# Substitutions in a nanobody against ribosomal protein L29

The target is 50S ribosomal protein L29 from Bdellovibrionota: MEDAKYLSKEDKAKMEALKKELEVLKAEHKDFAKNKGGLTPEQRETWRVNSQRTNQVHIEIKDLRHKNILEAGK

The starting nanobody, numbered sequentially along its chain: EVQLAESGGGLVEPGGSLRLSCAASGRTISTYYMGWGRQAPGKQRELVATISLNGRAYYVDSVKGRFTISRDNAKNTVYLQMNSLKPEDTAVYYCNADSVYSDSPEGGSWGQGTQVTVSS

Structure prediction before any mutation:
């Protein structure tokens, strides 16, 4: 159950953009994981950067959700 | 799986203070958003305070300025300092642990609860 209420149109747009980015990152991770034994050093570095961004996107989504759950009604 | 044990509840007069503690075990809380919810008789449980893994706190308006959530990752423990308590704060208070990676709508795991009663 996602929080459908947002404090502003900007918060709604930001959440939608983060979720779209997360979907792309998850798909890229799956592609890397399928072929992890055959990755070049450059591809392994790209996967590492992808993983770091994935973690950060999770944090941003969670921060925005807590902001909207707790502070909605102001 | 993370287990949560709340303590510190009790009976207090209006205007009084209580400090709740939540001891986590089974997992370190370092990658969890931690929180406190409460459930008054006949009502749904509601989050009242949460704290990010980086220490940023969020509060509902009804407790802002009176309640302070904090975390001590080294002790695997979360606290709720409750000041200027009012009768409407009477509820069972539950600790909440929500993994940053979880997409659970209920916000992860909940403890067993500790009763807070504010009565004149």
């Amino acid at each position: 159950m996602e929080d459908a209420k947002y404090l502003s149109k900007e918060d709604k747009a930001k959440m939608e953009a983060l979720k779209k980015e997360l979907e792309v990152l998850k798909a890229e991770h799956k592609d890397f994981a399928k072929n992890k034994g055959g990755l070049t050093p450059e591809q392994r570095e790209t996967w590492r950067v992808n993983s770091q961004r994935t973690n950060q996107v999770h944090i941003e989504i969670k921060d925005l959700r807590h902001k909207n759950i707790l502070e909605a009604g102001k | 799986e993370v287990q949560l044990a709340e303590s510190g509840g009790g009976l207090v007069e209006p205007g009084g203070s209580l400090r709740l503690s939540c001891a986590a075990s089974g997992r370190t809380i370092s990658t969890y958003y931690m929180g406190w919810g409460r459930q008054a008789p006949g009502k749904q449980r509601e989050l009242v305070a949460t704290i990010s893994l980086n220490g940023r706190a969020y509060y509902v308006d009804s407790v802002k300025g009176r309640f302070t959530i904090s975390r001590d990752n080294a002790k695997n423990t979360v606290y709720l300092q409750m000041n200027s308590l009012k009768p409407e704060d009477t509820a069972v208070y539950y600790c909440n642990a929500d993994s940053v990676y979880s997409d659970s709508p209920e916000g992860g795991s909940w403890g067993q609860g500790t009763q807070v009663t504010v009565s004149s």

All structures and binding effects described here are computed predictions, not measurements.

## Candidate 1: D98A and P105L

In the binder's CDR3 loop, D98 forms a salt bridge with target K62, and P105 rests against target M1. Swap in D98A and P105L, and the nanobody ends up a far weaker predicted binder. No reliable bound arrangement emerges. Losing the charge pair is a plausible cause, although the proline changes too. The starting sequence remains the working design.

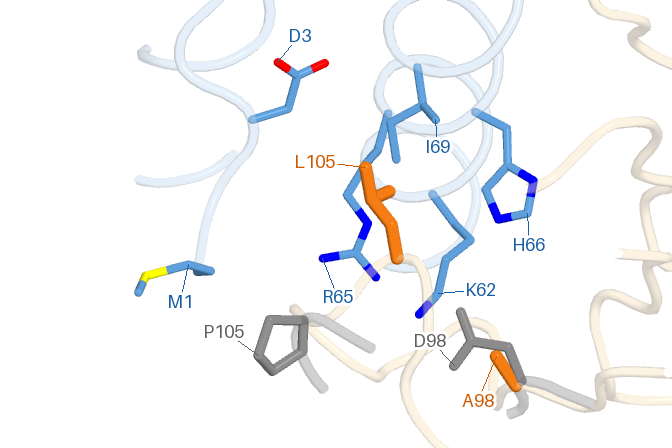
D98A and P105L laid onto the earlier pose, with old side chains gray, new ones orange, and target M1, D3, K62, R65, H66 and I69 blue. Only one of the repeated predictions is pictured each time, with dashes for its possible hydrogen bonds; the discussion ignores those that don't recur across predictions.

## Candidate 2: Y33F

Y33 in CDR1 lies against target K62, D63 and H66, and hydrogen-bonds to D63 and the backbone of I59. With Y33F assessed, the binder is predicted to outperform the working design.

Phenylalanine gives up those hydrogen bonds but keeps the packing and extends it to I59. Elsewhere, binder L47 reaches target L70 and binder Y58 hydrogen-bonds to D63, while binder T50 loses its hydrogen bond to H66. This helical patch seems to prefer a ring without a hydroxyl, a group that is costly to strip of water. Y33F is kept.

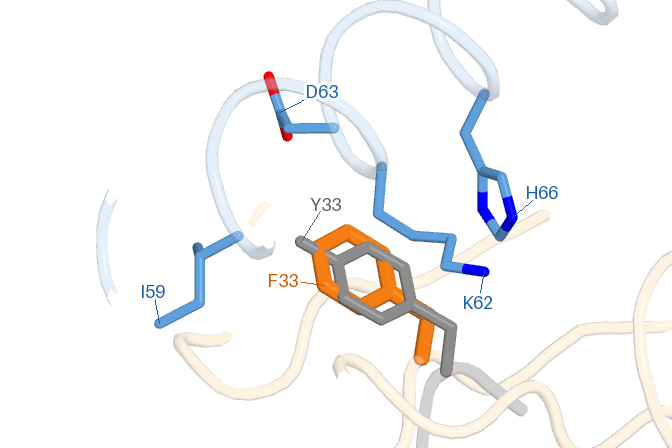
Y33F beside target I59, K62, D63 and H66.

## Candidate 3: Y58R and S99Y

Y58 in CDR2 hydrogen-bonds to target D63 and also touches H66, K67, L70 and E71. S99 in CDR3 makes a backbone hydrogen bond to target K62. When you put Y58R and S99Y into the binder, predicted affinity rises.

R58 forms a salt bridge with D63 and leans on K67, Y99 preserves the backbone bond, and binder D98 settles against H66. The new charge pair is the likeliest explanation, but this candidate cannot separate the substitutions. Both carry forward.

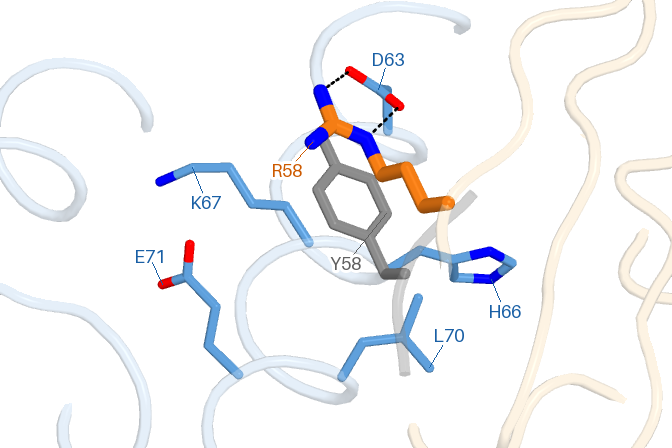
Y58R with target D63, H66, K67, L70 and E71.

## Candidate 4: R58D

This substitution reverses the charge of binder R58, the partner of target D63. With R58D, the modelled binder may well hold the target less avidly. Aspartate only grazes target L70, and new backbone hydrogen bonds from binder S102 and D103 to target R65 do not compensate. A short acidic side chain cannot replace the salt bridge, which probably explains the decline. R58 stays.

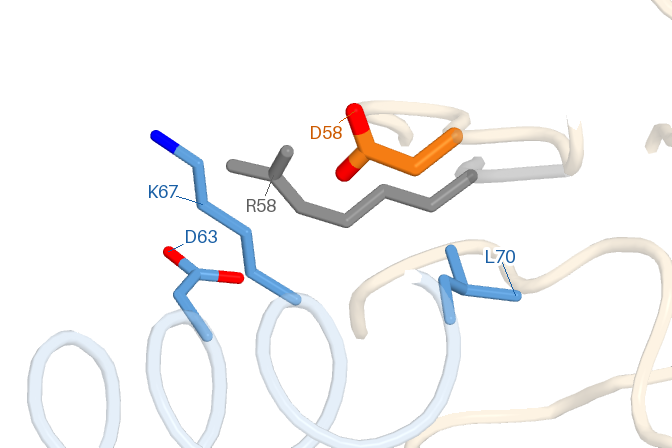
R58D near target D63, K67 and L70.

## Candidate 5: T50E and D98S

T50 in CDR2 sits against target H66 and L70, while binder D98 pairs with target K62 and hydrogen-bonds to H66. One would expect the T50E and D98S variant to bind far more weakly than the working design.

It has no dependable placement on the target. Replacing D98 again accompanies a large drop, suggesting that its carboxylate matters, though a glutamate beside nonpolar L70 could also be costly. Neither substitution is kept.

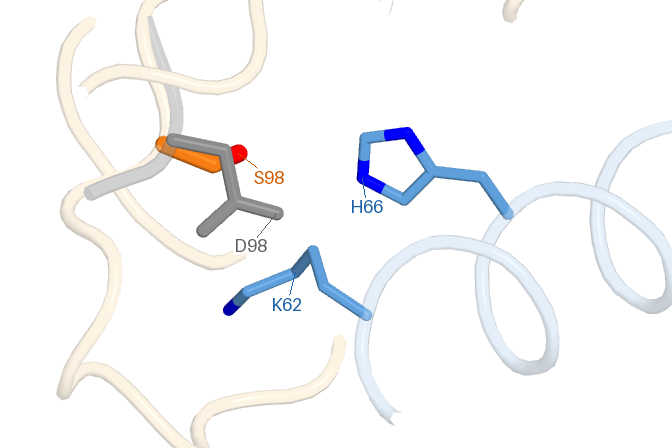
D98S laid onto the earlier pose, with target K62 and H66.

## Candidate 6: F33Y and L53N

Binder F33 contacts target I59, K62, D63 and H66, and L53 in CDR2 also meets I59. The binder with F33Y and L53N is predicted to underperform the working design.

Tyrosine no longer packs against I59, and asparagine hardly reaches it. Some CDR3 contacts disappear as well, while salt bridges form to target E71 and K26. Both substitutions add polarity around an isoleucine, which likely prefers hydrocarbon neighbours. The pair is dropped.

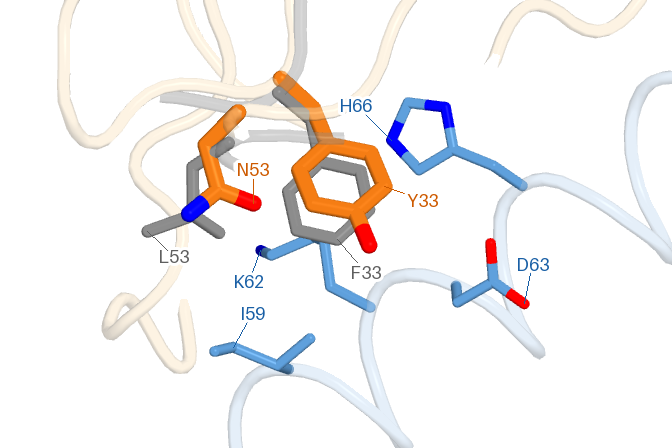
F33Y and L53N with target I59, K62, D63 and H66.

## Candidate 7: F33L and Y99N

Binder F33 covers the patch from target I59 to H66, and binder Y99 has a backbone hydrogen bond to target K62. Swap in F33L and Y99N, and predicted binding ends up much weaker.

Leucine retains K62 and H66 but loses I59 and D63, and N99 merely brushes K62. The smaller side chain may leave the patch poorly covered, and the missing backbone bond may add to the cost. The working design is unchanged.

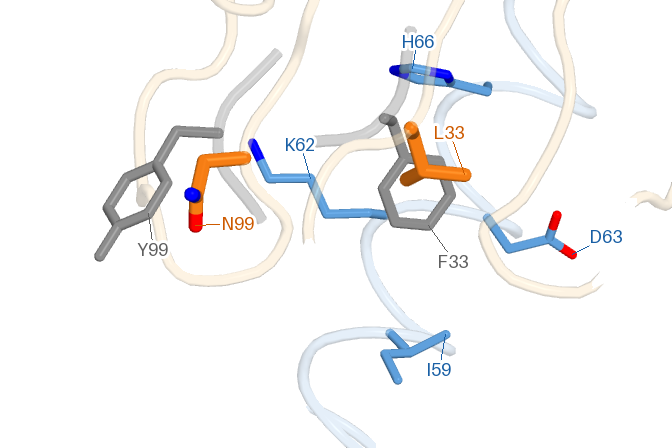
F33L and Y99N with target I59, K62, D63 and H66.

## Candidate 8: R58N

Binder R58 pairs with target D63 and lies along K67. Assessed with neutral asparagine there, the binder is predicted to fall short of the working design. N58 touches target L70 instead, while binder L47 loses contact with that leucine. Since neutral and acidic replacements both do worse, the lost salt bridge is a better explanation than repulsion alone. Arginine is retained.

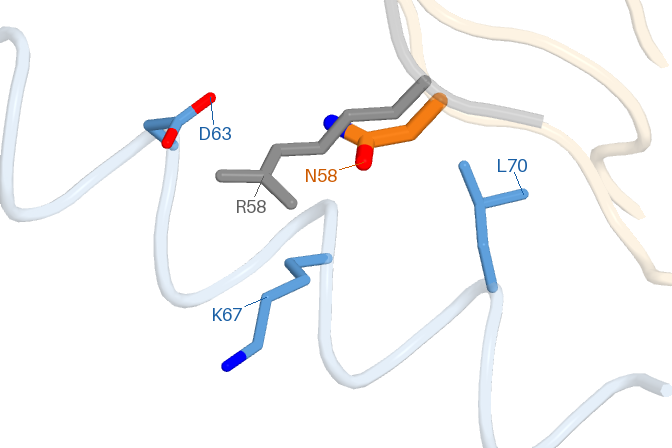
R58N near target D63, K67 and L70.

## Candidate 9: F33K

Here a flexible, charged lysine replaces the binder ring that rests on target I59, K62, D63 and H66. When you put F33K into the binder, computed affinity falls sharply. No trustworthy complex is available to inspect, but removing the ring and placing a positive charge near K62 are both plausible penalties. F33 stays.

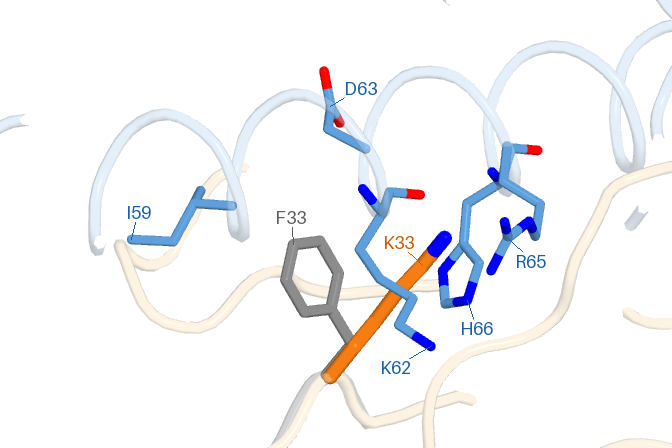
F33K laid onto the earlier pose, with target I59, K62, D63, R65 and H66.

## Candidate 10: N54Y

N54 in CDR2 only skims target Q56 and I59. With N54Y, the modelled binder may well bind much as before. Tyrosine packs against I59, and binder V60 gains contact with target G73. Added contact need not bring added benefit, perhaps because other side chains already cover I59. The substitution is not adopted.

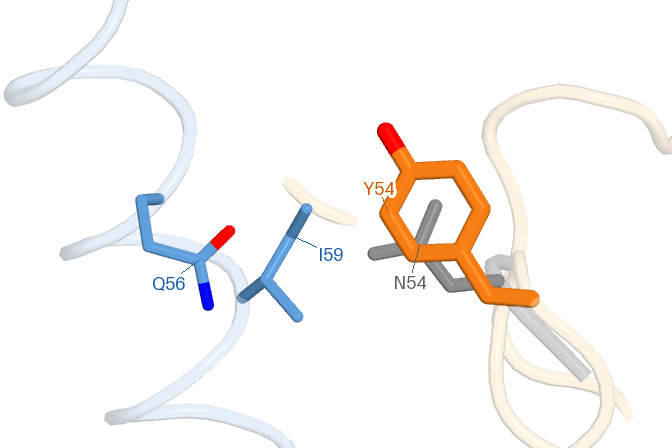
N54Y beside target Q56 and I59.

## Candidate 11: R56Y and Y101I

R56 in CDR2 forms a salt bridge with target D63. Y101 in CDR3 hydrogen-bonds to target N55 and rests on target H58. One would expect the R56Y and Y101I variant to bind about as tightly as the working design.

Y56 scarcely meets D63, and I101 keeps only the H58 contact. The lost polar interactions appear dispensable here, possibly because binder R58 still pairs with D63. Neither change carries forward.

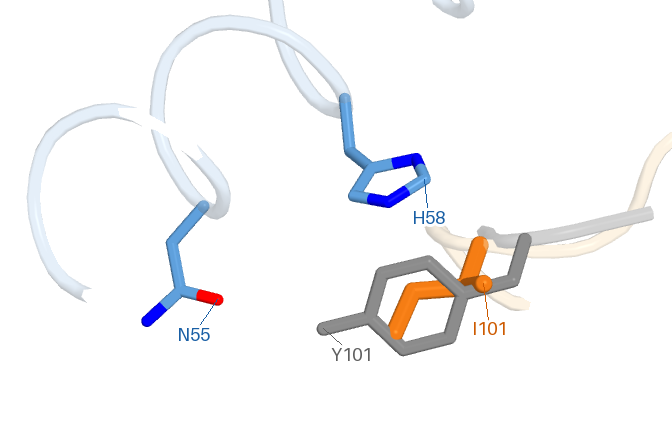
Y101I with target N55 and H58.

## Candidate 12: L53F

Binder L53 sits against target I59, and phenylalanine is a bulkier nonpolar replacement. The binder with L53F trails the working design in predicted binding.

F53 still touches I59, but binder F33 no longer does, and binder D98 and V100 lose packing against target H66 and H58, respectively. The larger ring may unsettle its neighbours' fit. Leucine stays.

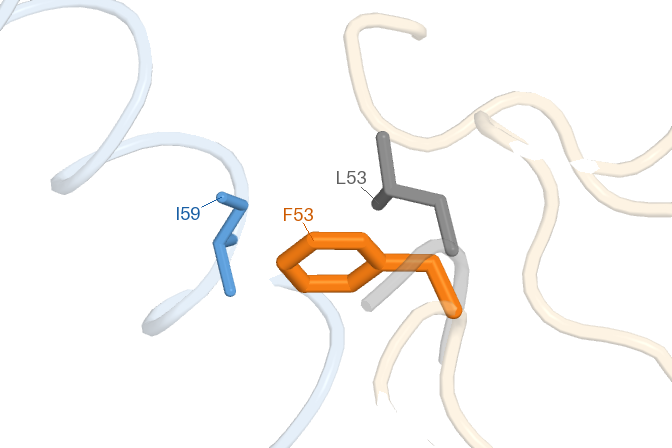
L53F beside target I59.

## Candidate 13: V100T

V100 in CDR3 contacts target H58 and I59. Threonine has a similar shape, with a hydroxyl in place of a methyl. When you put V100T into the binder, predicted affinity increases.

T100 keeps only I59, and binder Y101 loses its hydrogen bond to target N55. Meanwhile, binder D103 pairs with target K26 and binder V60 meets target G73. Each of those additions also appears in candidates that do not improve, so the contacts do not clearly explain the gain. V100T joins the working design.

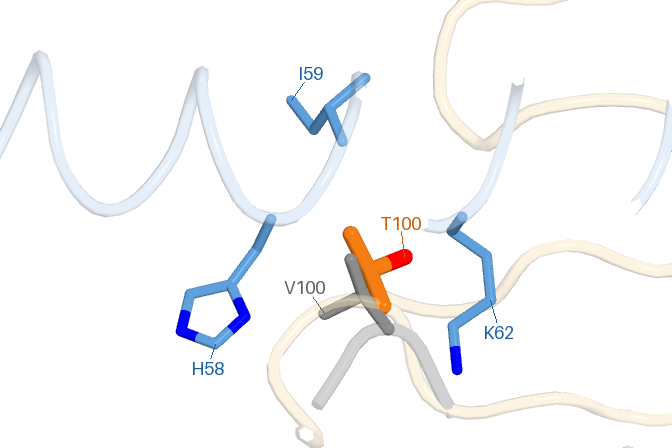
V100T with target H58, I59 and K62.

## Candidate 14: R56K and P105R

Binder R56 pairs with target D63, while binder P105 lightly touches target D3 and R65. With R56K and P105R, modelled binding may well stay as it is. Lysine preserves the D63 salt bridge. R105 forms one with D3 but also approaches the target's positive K19 and R65, so attraction and repulsion may cancel. Both substitutions are set aside.

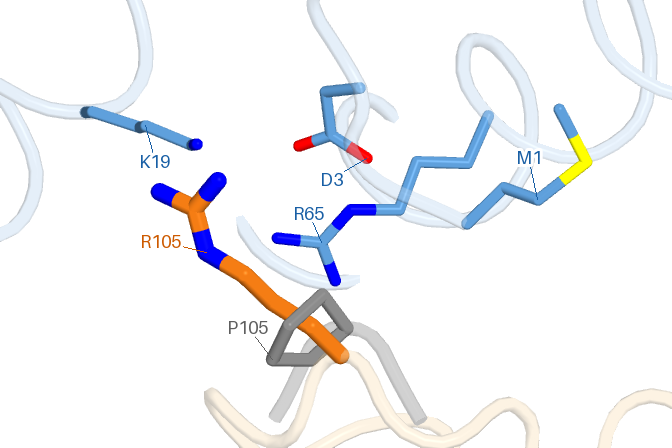
P105R with target M1, D3, K19 and R65.

## Candidate 15: Y99W and P105V

Binder Y99 makes a backbone hydrogen bond to target K62, and binder P105 lies at the fringe of target D3 and R65. Swap in Y99W and P105V, and predicted binding ends up much like that of the working design. W99 keeps the bond, and V105 touches target M1. A backbone interaction can survive a change of side chain, which probably explains the tolerance at 99. Neither is kept.

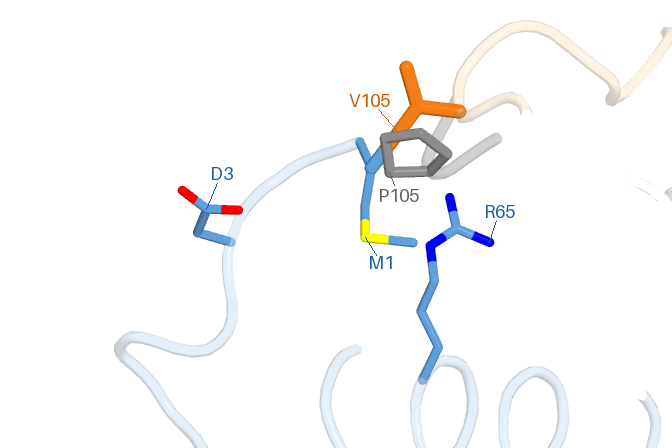
P105V with target M1, D3 and R65.

## Candidate 16: T100P

Binder T100 rests against target I59. Assessed with T100P, the binder is predicted to perform like the working design.

Proline only grazes target H58 and K62, and binder Y99 loses its backbone bond to K62. At target K74, binder V60 gains packing and binder S62 gains a hydrogen bond to the backbone, while binder D61 loses packing. These shifts may offset one another. T100 remains.

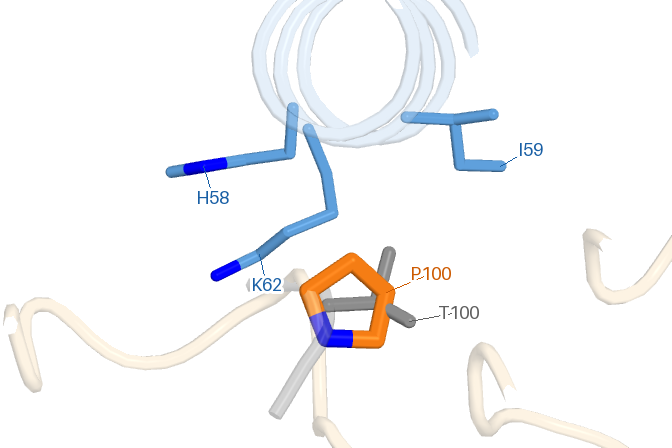
T100P near target H58, I59 and K62.

## Candidate 17: S102Y

S102 in CDR3 makes only glancing contact with target H58 and K62. When you put S102Y into the binder, computed affinity holds. Y102 makes a backbone hydrogen bond to K62, but binder D103 loses its salt bridge to target K26 and binder D61 its packing on target K74. The trade appears roughly even, and serine stays.

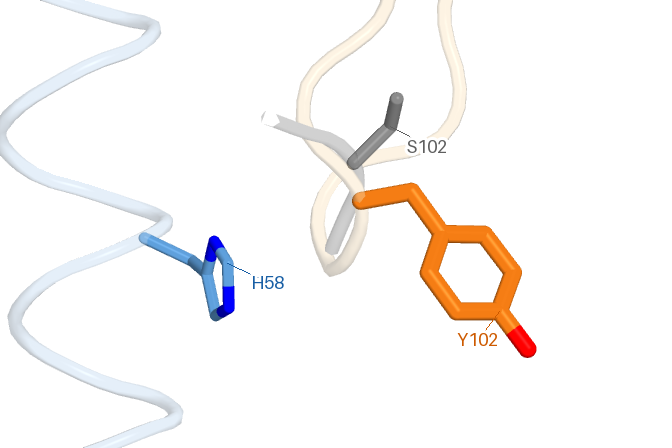
S102Y beside target H58.

## Candidate 18: A57T and S102N

A57 in CDR2 has no consistent contact with the target, and binder S102 just brushes target H58 and K62. The binder with A57T and S102N is predicted to outbind the working design.

N102 hydrogen-bonds to K62, and binder D103 gains a backbone hydrogen bond to target R65. An amide is a suitable partner for lysine, so N102 is the more obvious contributor. T57 still makes no lasting contact, though an indirect effect cannot be excluded. Both are kept.

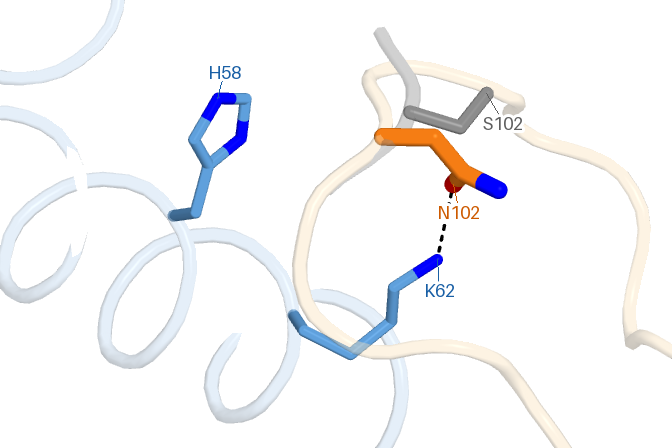
S102N with target H58 and K62.

## Candidate 19: F33N

Binder F33 lies across target I59, K62, D63 and H66. Swap in F33N, and the nanobody ends up a much weaker binder in the prediction. No convincing bound arrangement is found. A small polar amide presumably cannot supply the broad, flat surface of the ring. The substitution is discarded.

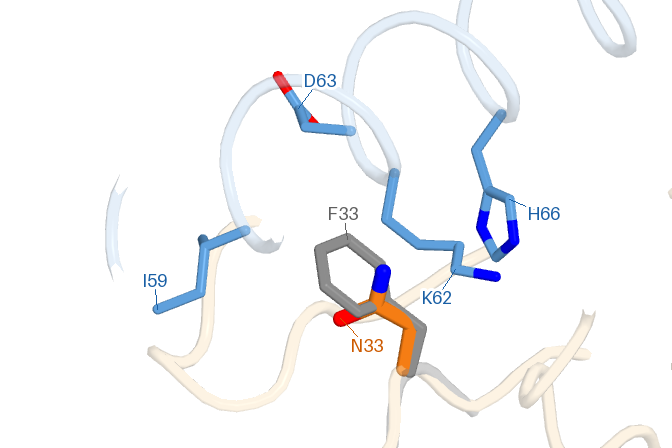
F33N laid onto the earlier pose, with target I59, K62, D63 and H66.

## The final design

The best design overall is candidate 18: EVQLAESGGGLVEPGGSLRLSCAASGRTISTYFMGWGRQAPGKQRELVATISLNGRTRYVDSVKGRFTISRDNAKNTVYLQMNSLKPEDTAVYYCNADYTYNDSPEGGSWGQGTQVTVSS

It carries Y33F, A57T, Y58R, S99Y, V100T and S102N. Its interface is confidently modelled, and its predicted binding is far better than that of the starting nanobody.

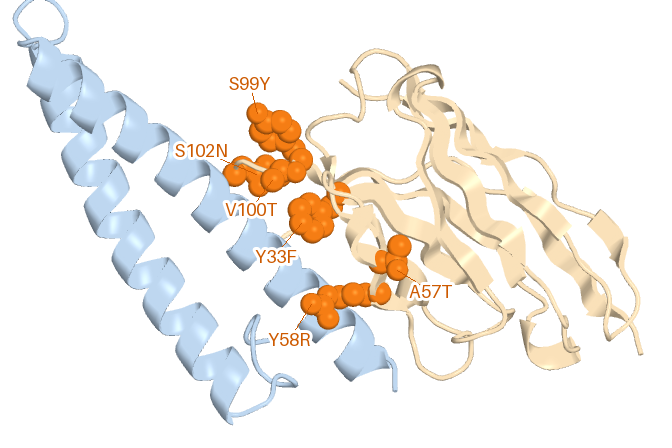
The whole final complex, with the target pale blue, the binder pale orange and side chains that differ from the start as orange spheres.

## What this target wants from a binder

The predictions favor a binder that covers the target's helical face from I59 to L70 and pairs with the charges along it. Binder position 33 does best with phenylalanine. Tyrosine is less suitable, lysine and asparagine are very costly, and leucine fares badly in a paired change. Nearby, leucine at binder position 53 suits target I59 better than a bulkier ring does, while framework residues L47 and V60 cover target L70.

For the charges, the predictions favor arginine at binder position 58, facing target D63, over a short neutral or acidic residue. Binder D98, facing target K62 and H66, also looks worth preserving, although it is only ever replaced alongside another residue. Further along CDR3, threonine is preferred to valine at 100, and asparagine at 102 probably helps by engaging K62.

Binder positions 54, 56, 101 and 105 accept some quite different side chains with little predicted effect, and 99 seems tolerant of another large aromatic residue. The changes to avoid are those that remove the ring at 33, crowd or add polarity to its neighbour at 53, or break the salt bridges from 58 and 98.